A phenylalanine near the end of the target's chain sat in the middle of our site, on a strand with an exposed edge. The target was D-tyrosyl-tRNA(Tyr) deacylase from Coprothermobacter, and the binder was a 75-residue miniprotein.

Target sequence: MILVISRVSSASITCDGKEIGSIDKGLVCFVGLEKGDNTENVRRGALKVSDIKIFENENGRLGLSLKDIDGSVMAVSNFTLAGFVEGRRLSFDNALPFEEAKSLFEEFCNSLDAKKKVCSVFGSYMEITMKHDGPVNVIFRI

Starting binder: GKKPELEETFSVSPDPSNPDRVELMVTVKVKGGDDEVIVSMAIPKKEATPEKVEAKREDLSSIAREQLEDFLAEQ

Predicted complex (target, then binder):
Amino acid sequence: MILVISRVSSASITCDGKEIGSIDKGLVCFVGLEKGDNTENVRRGALKVSDIKIFENENGRLGLSLKDIDGSVMAVSNFTLAGFVEGRRLSFDNALPFEEAKSLFEEFCNSLDAKKKVCSVFGSYMEITMKHDGPVNVIFRI
Amino acid sequence: GKKPELEETFSVSPDPSNPDRVELMVTVKVKGGDDEVIVSMAIPKKEATPEKVEAKREDLSSIAREQLEDFLAEQ
Repeated sequence: MILVISRVSSASITCDGKEIGSIDKGLVCFVGLEKGDNTENVRRGALKVSDIKIFENENGRLGLSLKDIDGSVMAVSNFTLAGFVEGRRLSFDNALPFEEAKSLFEEFCNSLDAKKKVCSVFGSYMEITMKHDGPVNVIFRI
Repeated sequence: GKKPELEETFSVSPDPSNPDRVELMVTVKVKGGDDEVIVSMAIPKKEATPEKVEAKREDLSSIAREQLEDFLAEQ
């Protein structure tokens, strides 16, 4: 499983031309599901998004989590995160089949612990707007 | 079990999209494995004093190591 987590002041998403939602201060998390992923590591990954301390405390140090600031989260399924470069081409041989990946993405979303959750429609064409705060980014390969 | 051995790297790079900023990046990975955490942030170049850069490096390193170690310990 690959997670790309970005600190944002706001974000919004449309799926197949339909507005799904928006968030204020919080995180956008892109989720790539790979062969070998299961409900256990997906749940643990979702909890890491809530617990990672990438917001500044009163001293200007990174010491506060999403939960500490009562922030919002947007989860985005991204099949291409499971891609790897082979010569000049991307390969997706490590990506999960559609129905299995969809089920695990729904489990990831259910396991997120945040004030407000906005989750992409799995398999949709997405348009995403993000105001990066920093930027501050985290990549988990787990 | 046995505590995994971790490898850490730290870099300071120009931000190609904004010449007034630098990117700070910490990578922590399991030696001989595929598990890793990468934490990056951009700061104003004017704020990139040796002391402030070291403080930010400590924050990024602590975040990356805590998250990776906690994940590995739960296996």

Every structure and binding outcome I'll describe came from computation, and none was measured.

That phenylalanine was F140. The binder's third strand paired with the target's strand through backbone hydrogen bonds, from binder E36 against target R141 to binder A42 against target P135. Alongside, the binder's helix ran from the target's loop at R61 and L62, past I52, to the target's helix at R44 and K48.

Each design made replacements in the reference, meaning the best binder so far.

## Design 1: strand and helix

R21K+A55M gave higher predicted affinity than the starting binder. On the second strand, R21 had only grazed target G134, whereas lysine hydrogen-bonded to its backbone. In the helix, methionine lay against target R61, which alanine had scarcely reached. Either contact could have helped, and both replacements entered the reference.

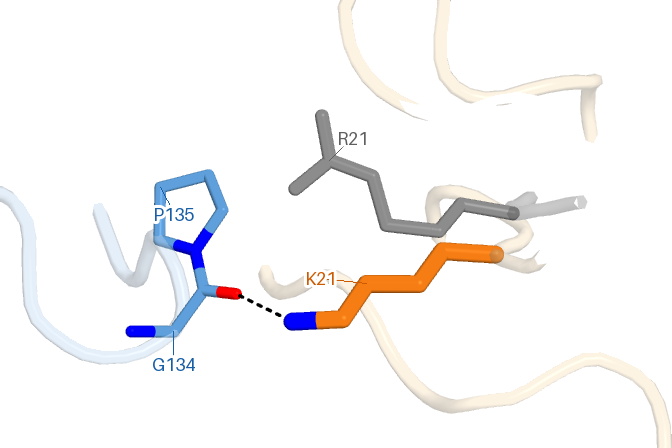
R21K beside target G134 and P135, with the old side chain gray, the new one orange and target residues blue. Throughout, dashed lines are the polar contacts of just the one model drawn; the discussion ignores those that don't recur across predictions.

## Design 2: position 36

With E36F, predicted affinity was essentially unchanged. Phenylalanine gave up the salt bridge to target R141 but still rested against it and kept the backbone pairing. Apparently this strand position didn't need a charge. The reference stayed.

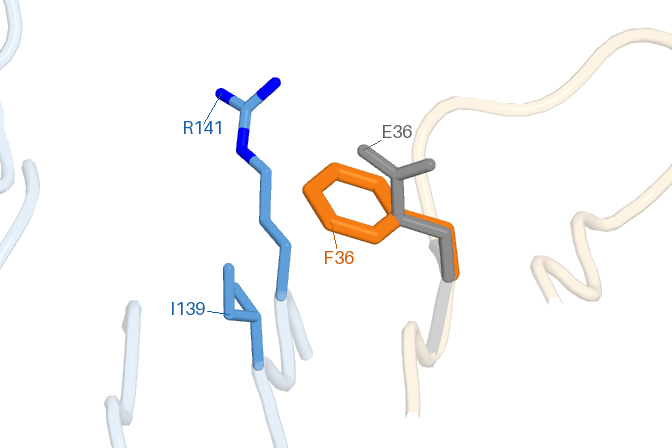
E36F with target I139 and R141.

## Design 3: positions 35, 42 and 67

D35N+A42V+Q67H was predicted to bind about as well as the reference and wasn't kept. Loop residue N35 gained a hydrogen bond to target R141's backbone, while V42 met target P135 just as alanine had. In the helix, histidine added target K48 and D51 to glutamine's partners, I52 and F140. Binder K21, however, lost its hydrogen bond.

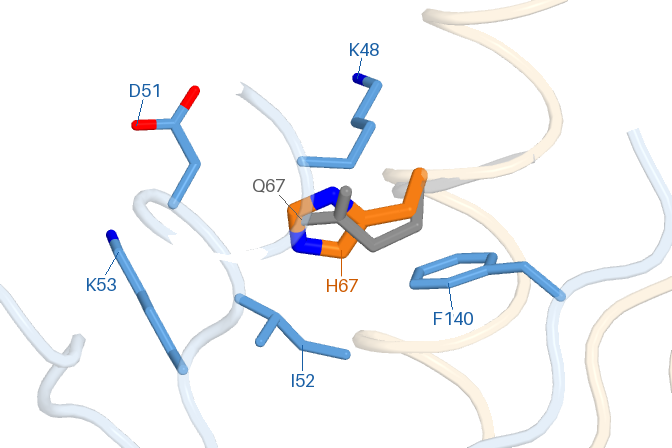
Q67H among target K48, D51, I52, K53 and F140.

## Design 4: mid-strand

V39Q+S40T was far less likely to bind, by the model, and was dropped. Valine had rested on target V138, and serine had paired with the backbone of target N137. No reliable bound structure emerged, so I can only infer that polar glutamine suited that greasy contact poorly.

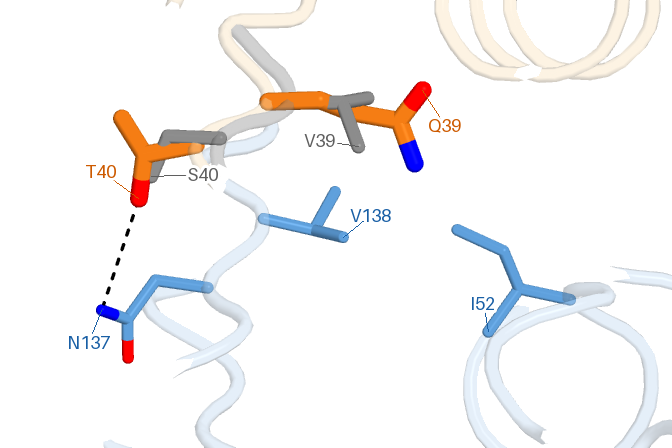
V39Q+S40T with target I52, N137 and V138.

## Design 5: the helix's end

E74Q was predicted to bind better and became the reference. Glutamine still lay against target R44, but without glutamate's salt bridge. Nearby, binder Q67 and D70 picked up contacts with target K48, while binder I63 left target I52. Perhaps the helix settled more favorably without that ion pair.

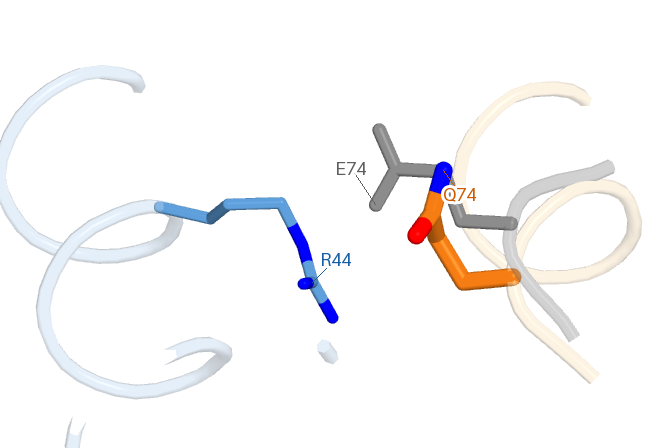
E74Q beside target R44, with the old binder overlaid on the new pose.

## Design 6: positions 41 and 58

Predicted affinity was far lower for M41F+E58N, which was discarded. Strand residue M41 had nestled against target L62 and V136, and helix residue E58 had formed a salt bridge with target R61. The model couldn't place this binder convincingly, so a rigid ring, the missing charge or both might have been responsible.

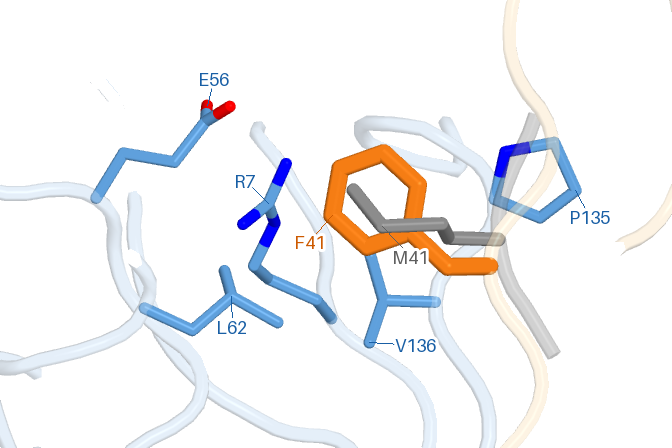
M41F with target R7, E56, L62, P135 and V136.

## Design 7: positions 39 and 71

V39I+F71W had higher predicted affinity. Isoleucine kept valine's contact with target V138. In the reference, helix residue F71 had touched target R141 and I142; tryptophan spread across N41, R44, K48 and I142, with a backbone hydrogen bond to R44. Binder E36 also regained its contacts with target R141.

A broad ring can cover the carbon stems of arginine and lysine, although tryptophan wasn't tested alone. Both replacements were carried forward.

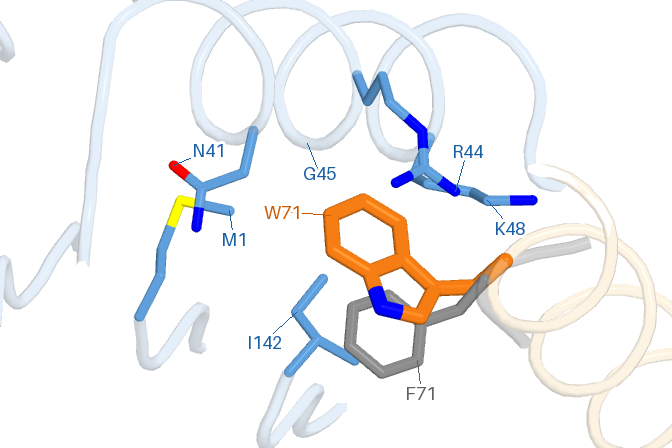
F71W among target N41, R44, K48 and I142, with the old binder overlaid on the new pose.

## Design 8: positions 40 and 67

S40T+Q67H left predicted binding about level, so the reference stood. Threonine preserved the backbone pairing with target N137, which made V39Q the likelier culprit in design 4. Histidine kept glutamine's hydrogen bonds to target K48 and added contact with K48 and D51, while binder I38 slipped off target I139.

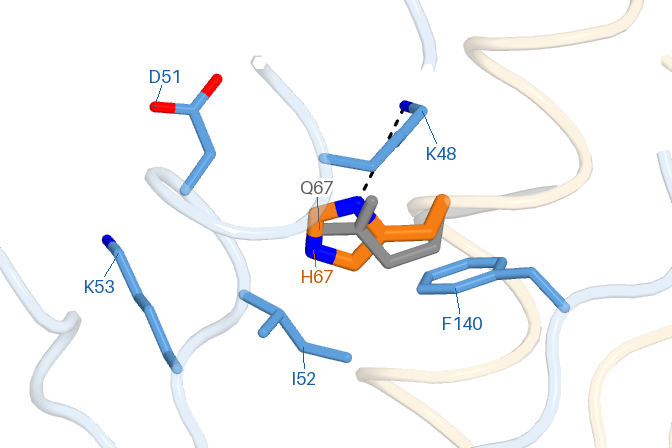
Q67H with target K48, D51, I52, K53 and F140.

## Design 9: loop, strand and helix

D34E+V37L+I63Y was predicted to bind far worse and was set aside. Loop position 34 stayed peripheral, and leucine at 37 touched target V138 as well as F140. In the helix, tyrosine kept target L62 but traded I52 for K53, hydrogen-bonding to its backbone. Binder E36 lost its salt bridge, and M55 left target R61. The larger side chains may have crowded the hydrophobic center.

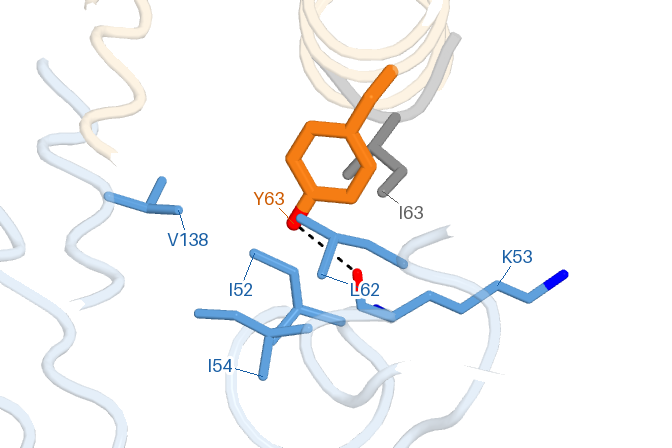
I63Y among target I52, K53, I54, L62 and V138.

## Design 10: along the helix

K56L+E66Y+Q67H was more likely to bind, by the model, and became the reference. Leucine surrendered lysine's hydrogen bond to target G60's backbone, while binder L60 gained contact with target L62. Position 66 had no lasting target contact before or after, and histidine again reached target D51. Since Q67H had appeared in designs with no net gain, the other replacements may have mattered, but the contacts didn't settle it.

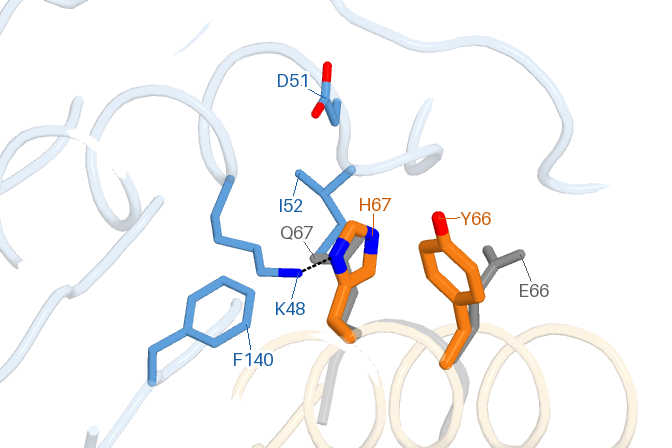
E66Y+Q67H with target K48, D51, I52 and F140.

## Design 11: positions 37 to 39

For V37Y+I38V+I39V, predicted affinity was much lower, and the reference held. Tyrosine reached beyond target F140 to I52 and V138, while the valines kept the strand's pairing with target I139 and contact with V138. Binder E36 and E58 lost their salt bridges, and D59 its hydrogen bond to target L62. Valine at 39 had served earlier, so I suspected the bulky tyrosine of shifting the interface.

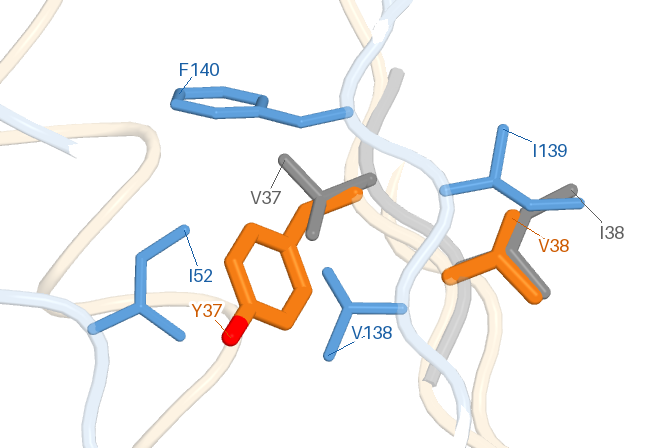
V37Y+I38V with target I52, V138, I139 and F140.

## Design 12: position 34

D34K made no appreciable difference to predicted affinity and wasn't adopted. Both side chains merely brushed target R141, probably leaving this loop position too remote for a charge reversal to matter.

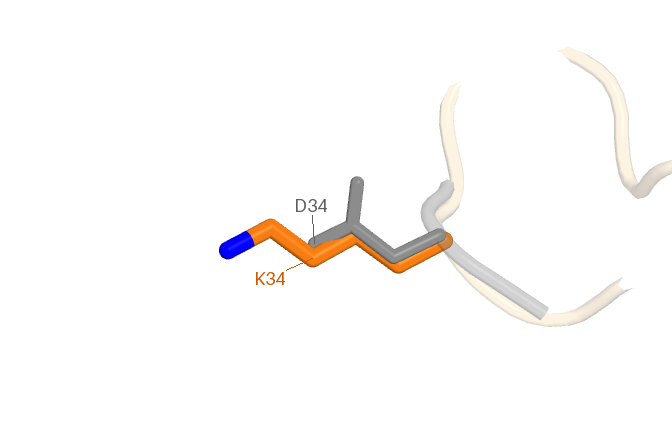
D34K, with no target residue near enough to draw.

## Design 13: positions 41 and 71

The model rated M41R+W71I far less likely to bind, and it was dropped. Arginine kept methionine's partners and added a salt bridge to target E56 and a hydrogen bond to G60's backbone. Isoleucine touched target K48, F140 and I142 but lost N41 and R44. Binder E36, E58 and D59 lost the same bonds as in design 11. A charge beside hydrophobic residues, the missing ring or both could have outweighed the new bonds.

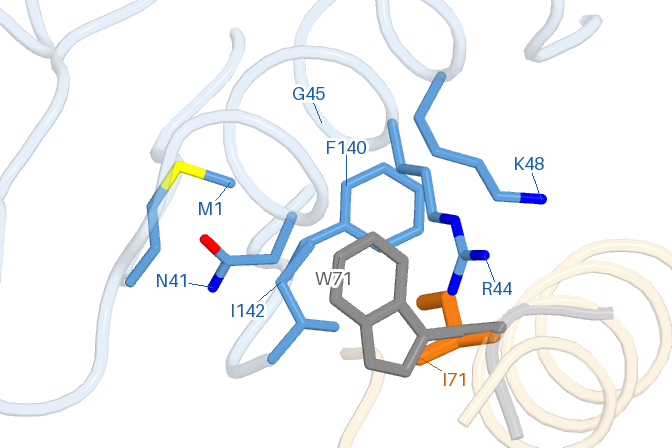
W71I among target N41, R44, K48, F140 and I142.

## Design 14: positions 34 and 67

D34E+H67W was predicted to bind worse, so the reference remained. Position 34 still hardly met the target. Tryptophan retained target K48, I52 and F140 and reached I5, but lost D51 and the hydrogen bonds to K48. Those polar contacts may have been worth more than extra bulk.

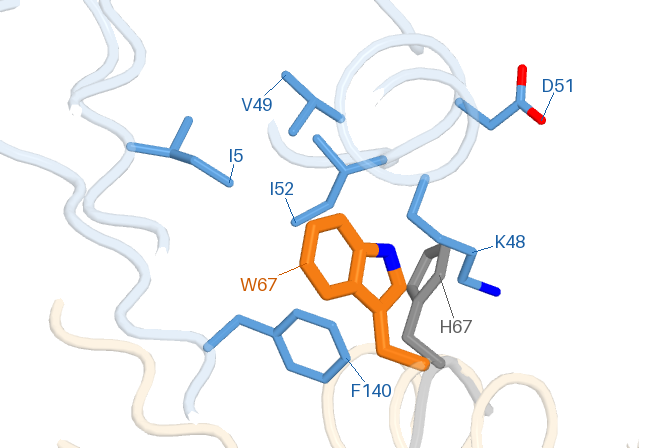
H67W with target I5, K48, D51, I52 and F140.

## Design 15: positions 13, 31 and 40

Predicted affinity held steady with S13A+K31V+S40T, and none was kept. Position 13 in the first strand and position 31 in a loop had no persistent target contact either way. Threonine again paired with target N137 through its backbone, as serine had.

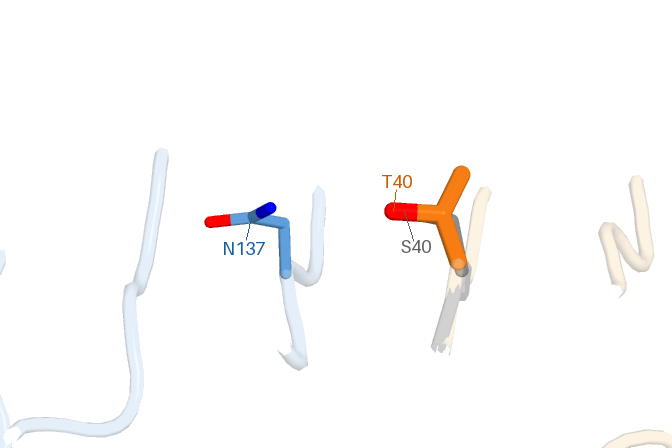
S40T beside target N137.

## Design 16: positions 34, 39 and 42

D34Q+I39E+A42S had far lower predicted affinity and was discarded. Yet the contacts changed little: position 34 skimmed target R141, 39 touched V138, and 42 paired with P135. My inference was that glutamate paid heavily for shedding water beside a valine, echoing glutamine in design 4, though it wasn't tested alone.

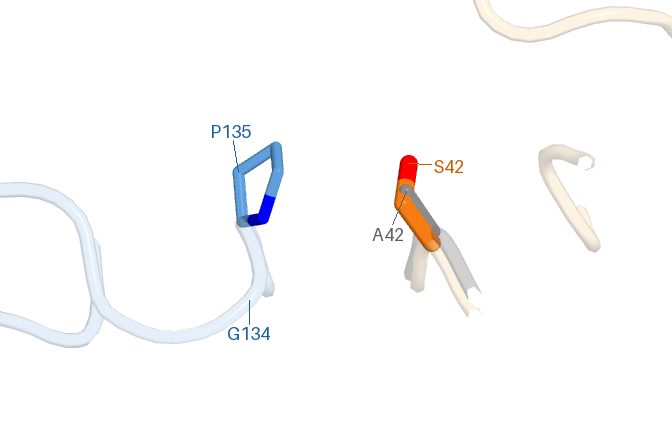
A42S with target G134 and P135.

## Design 17: positions 55 and 74

M55L+Q74M was about as likely to bind, by the model, and the reference was retained. Leucine took over methionine's contact with target R61. At 74, methionine stayed against target R44 without glutamine's hydrogen bond, while binder K52 gained one to target G60's backbone. Both helix positions seemed to accept other uncharged side chains.

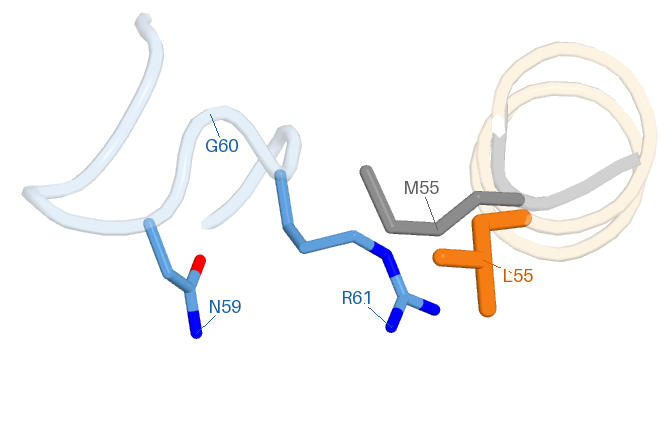
M55L with target N59, G60 and R61.

## Design 18: positions 55 and 67

With M55A+H67L, predicted affinity was lower, and neither was kept. Alanine still touched target R61, though with less surface to offer. Leucine preserved the hydrophobic contacts at 67 but lost target D51 and the side-chain hydrogen bond to K48. Binder W71 also left K48. As in design 14, losing a polar partner for that lysine was a plausible cost.

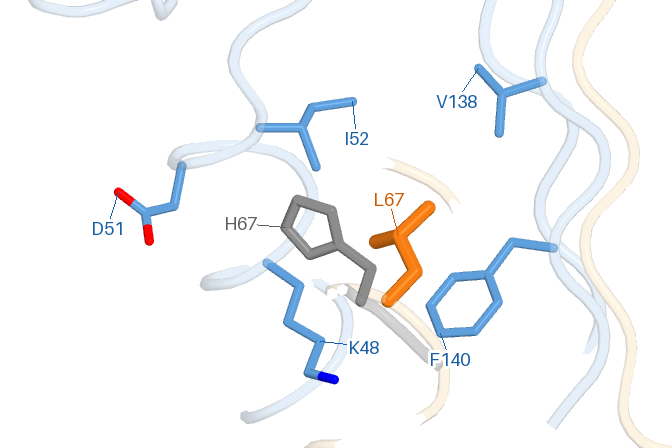
H67L among target K48, D51, I52, V138 and F140.

## What the predictions favored

The best binder was design 10, carrying R21K+A55M+V39I+K56L+E66Y+Q67H+F71W+E74Q. It was predicted to bind far better than the start, with a confidently modelled interface.

Final binder: GKKPELEETFSVSPDPSNPDKVELMVTVKVKGGDDEVIISMAIPKKEATPEKVEMLREDLSSIARYHLEDWLAQQ

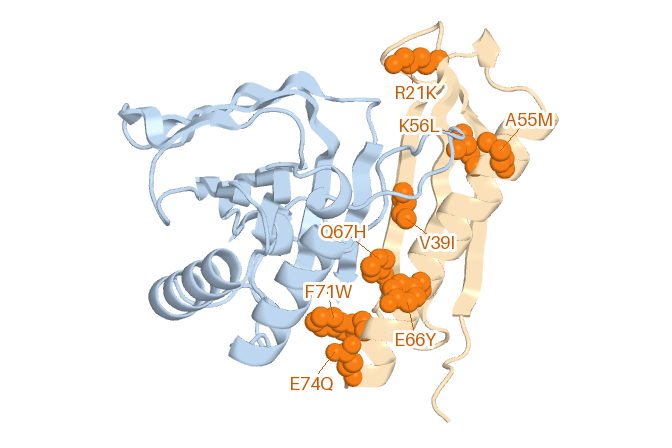
The final complex, with the target pale blue, the binder pale orange and side chains changed from the start as orange spheres.

So what did this target want? The predictions favored backbone pairing through binder positions 36, 38, 40 and 42, with some freedom in the side chains. Between them, they favored compact hydrophobic residues: valine at 37 against target F140, isoleucine or valine at 39 against V138, and methionine at 41 against L62 and V136.

Along the binder's helix, they favored methionine or leucine at 55 and acids at 58 and 59 around target R61, then isoleucine at 63 against target I52 and L62. Farther on came histidine or glutamine at 67 to hydrogen-bond with target K48, tryptophan at 71 across R44 and K48, and an uncharged residue at 74.

The things to avoid, mostly inferred from combined replacements, were polar or charged residues at 39, extra bulk at 37 and 63, phenylalanine or arginine at 41, and leucine or tryptophan at 67.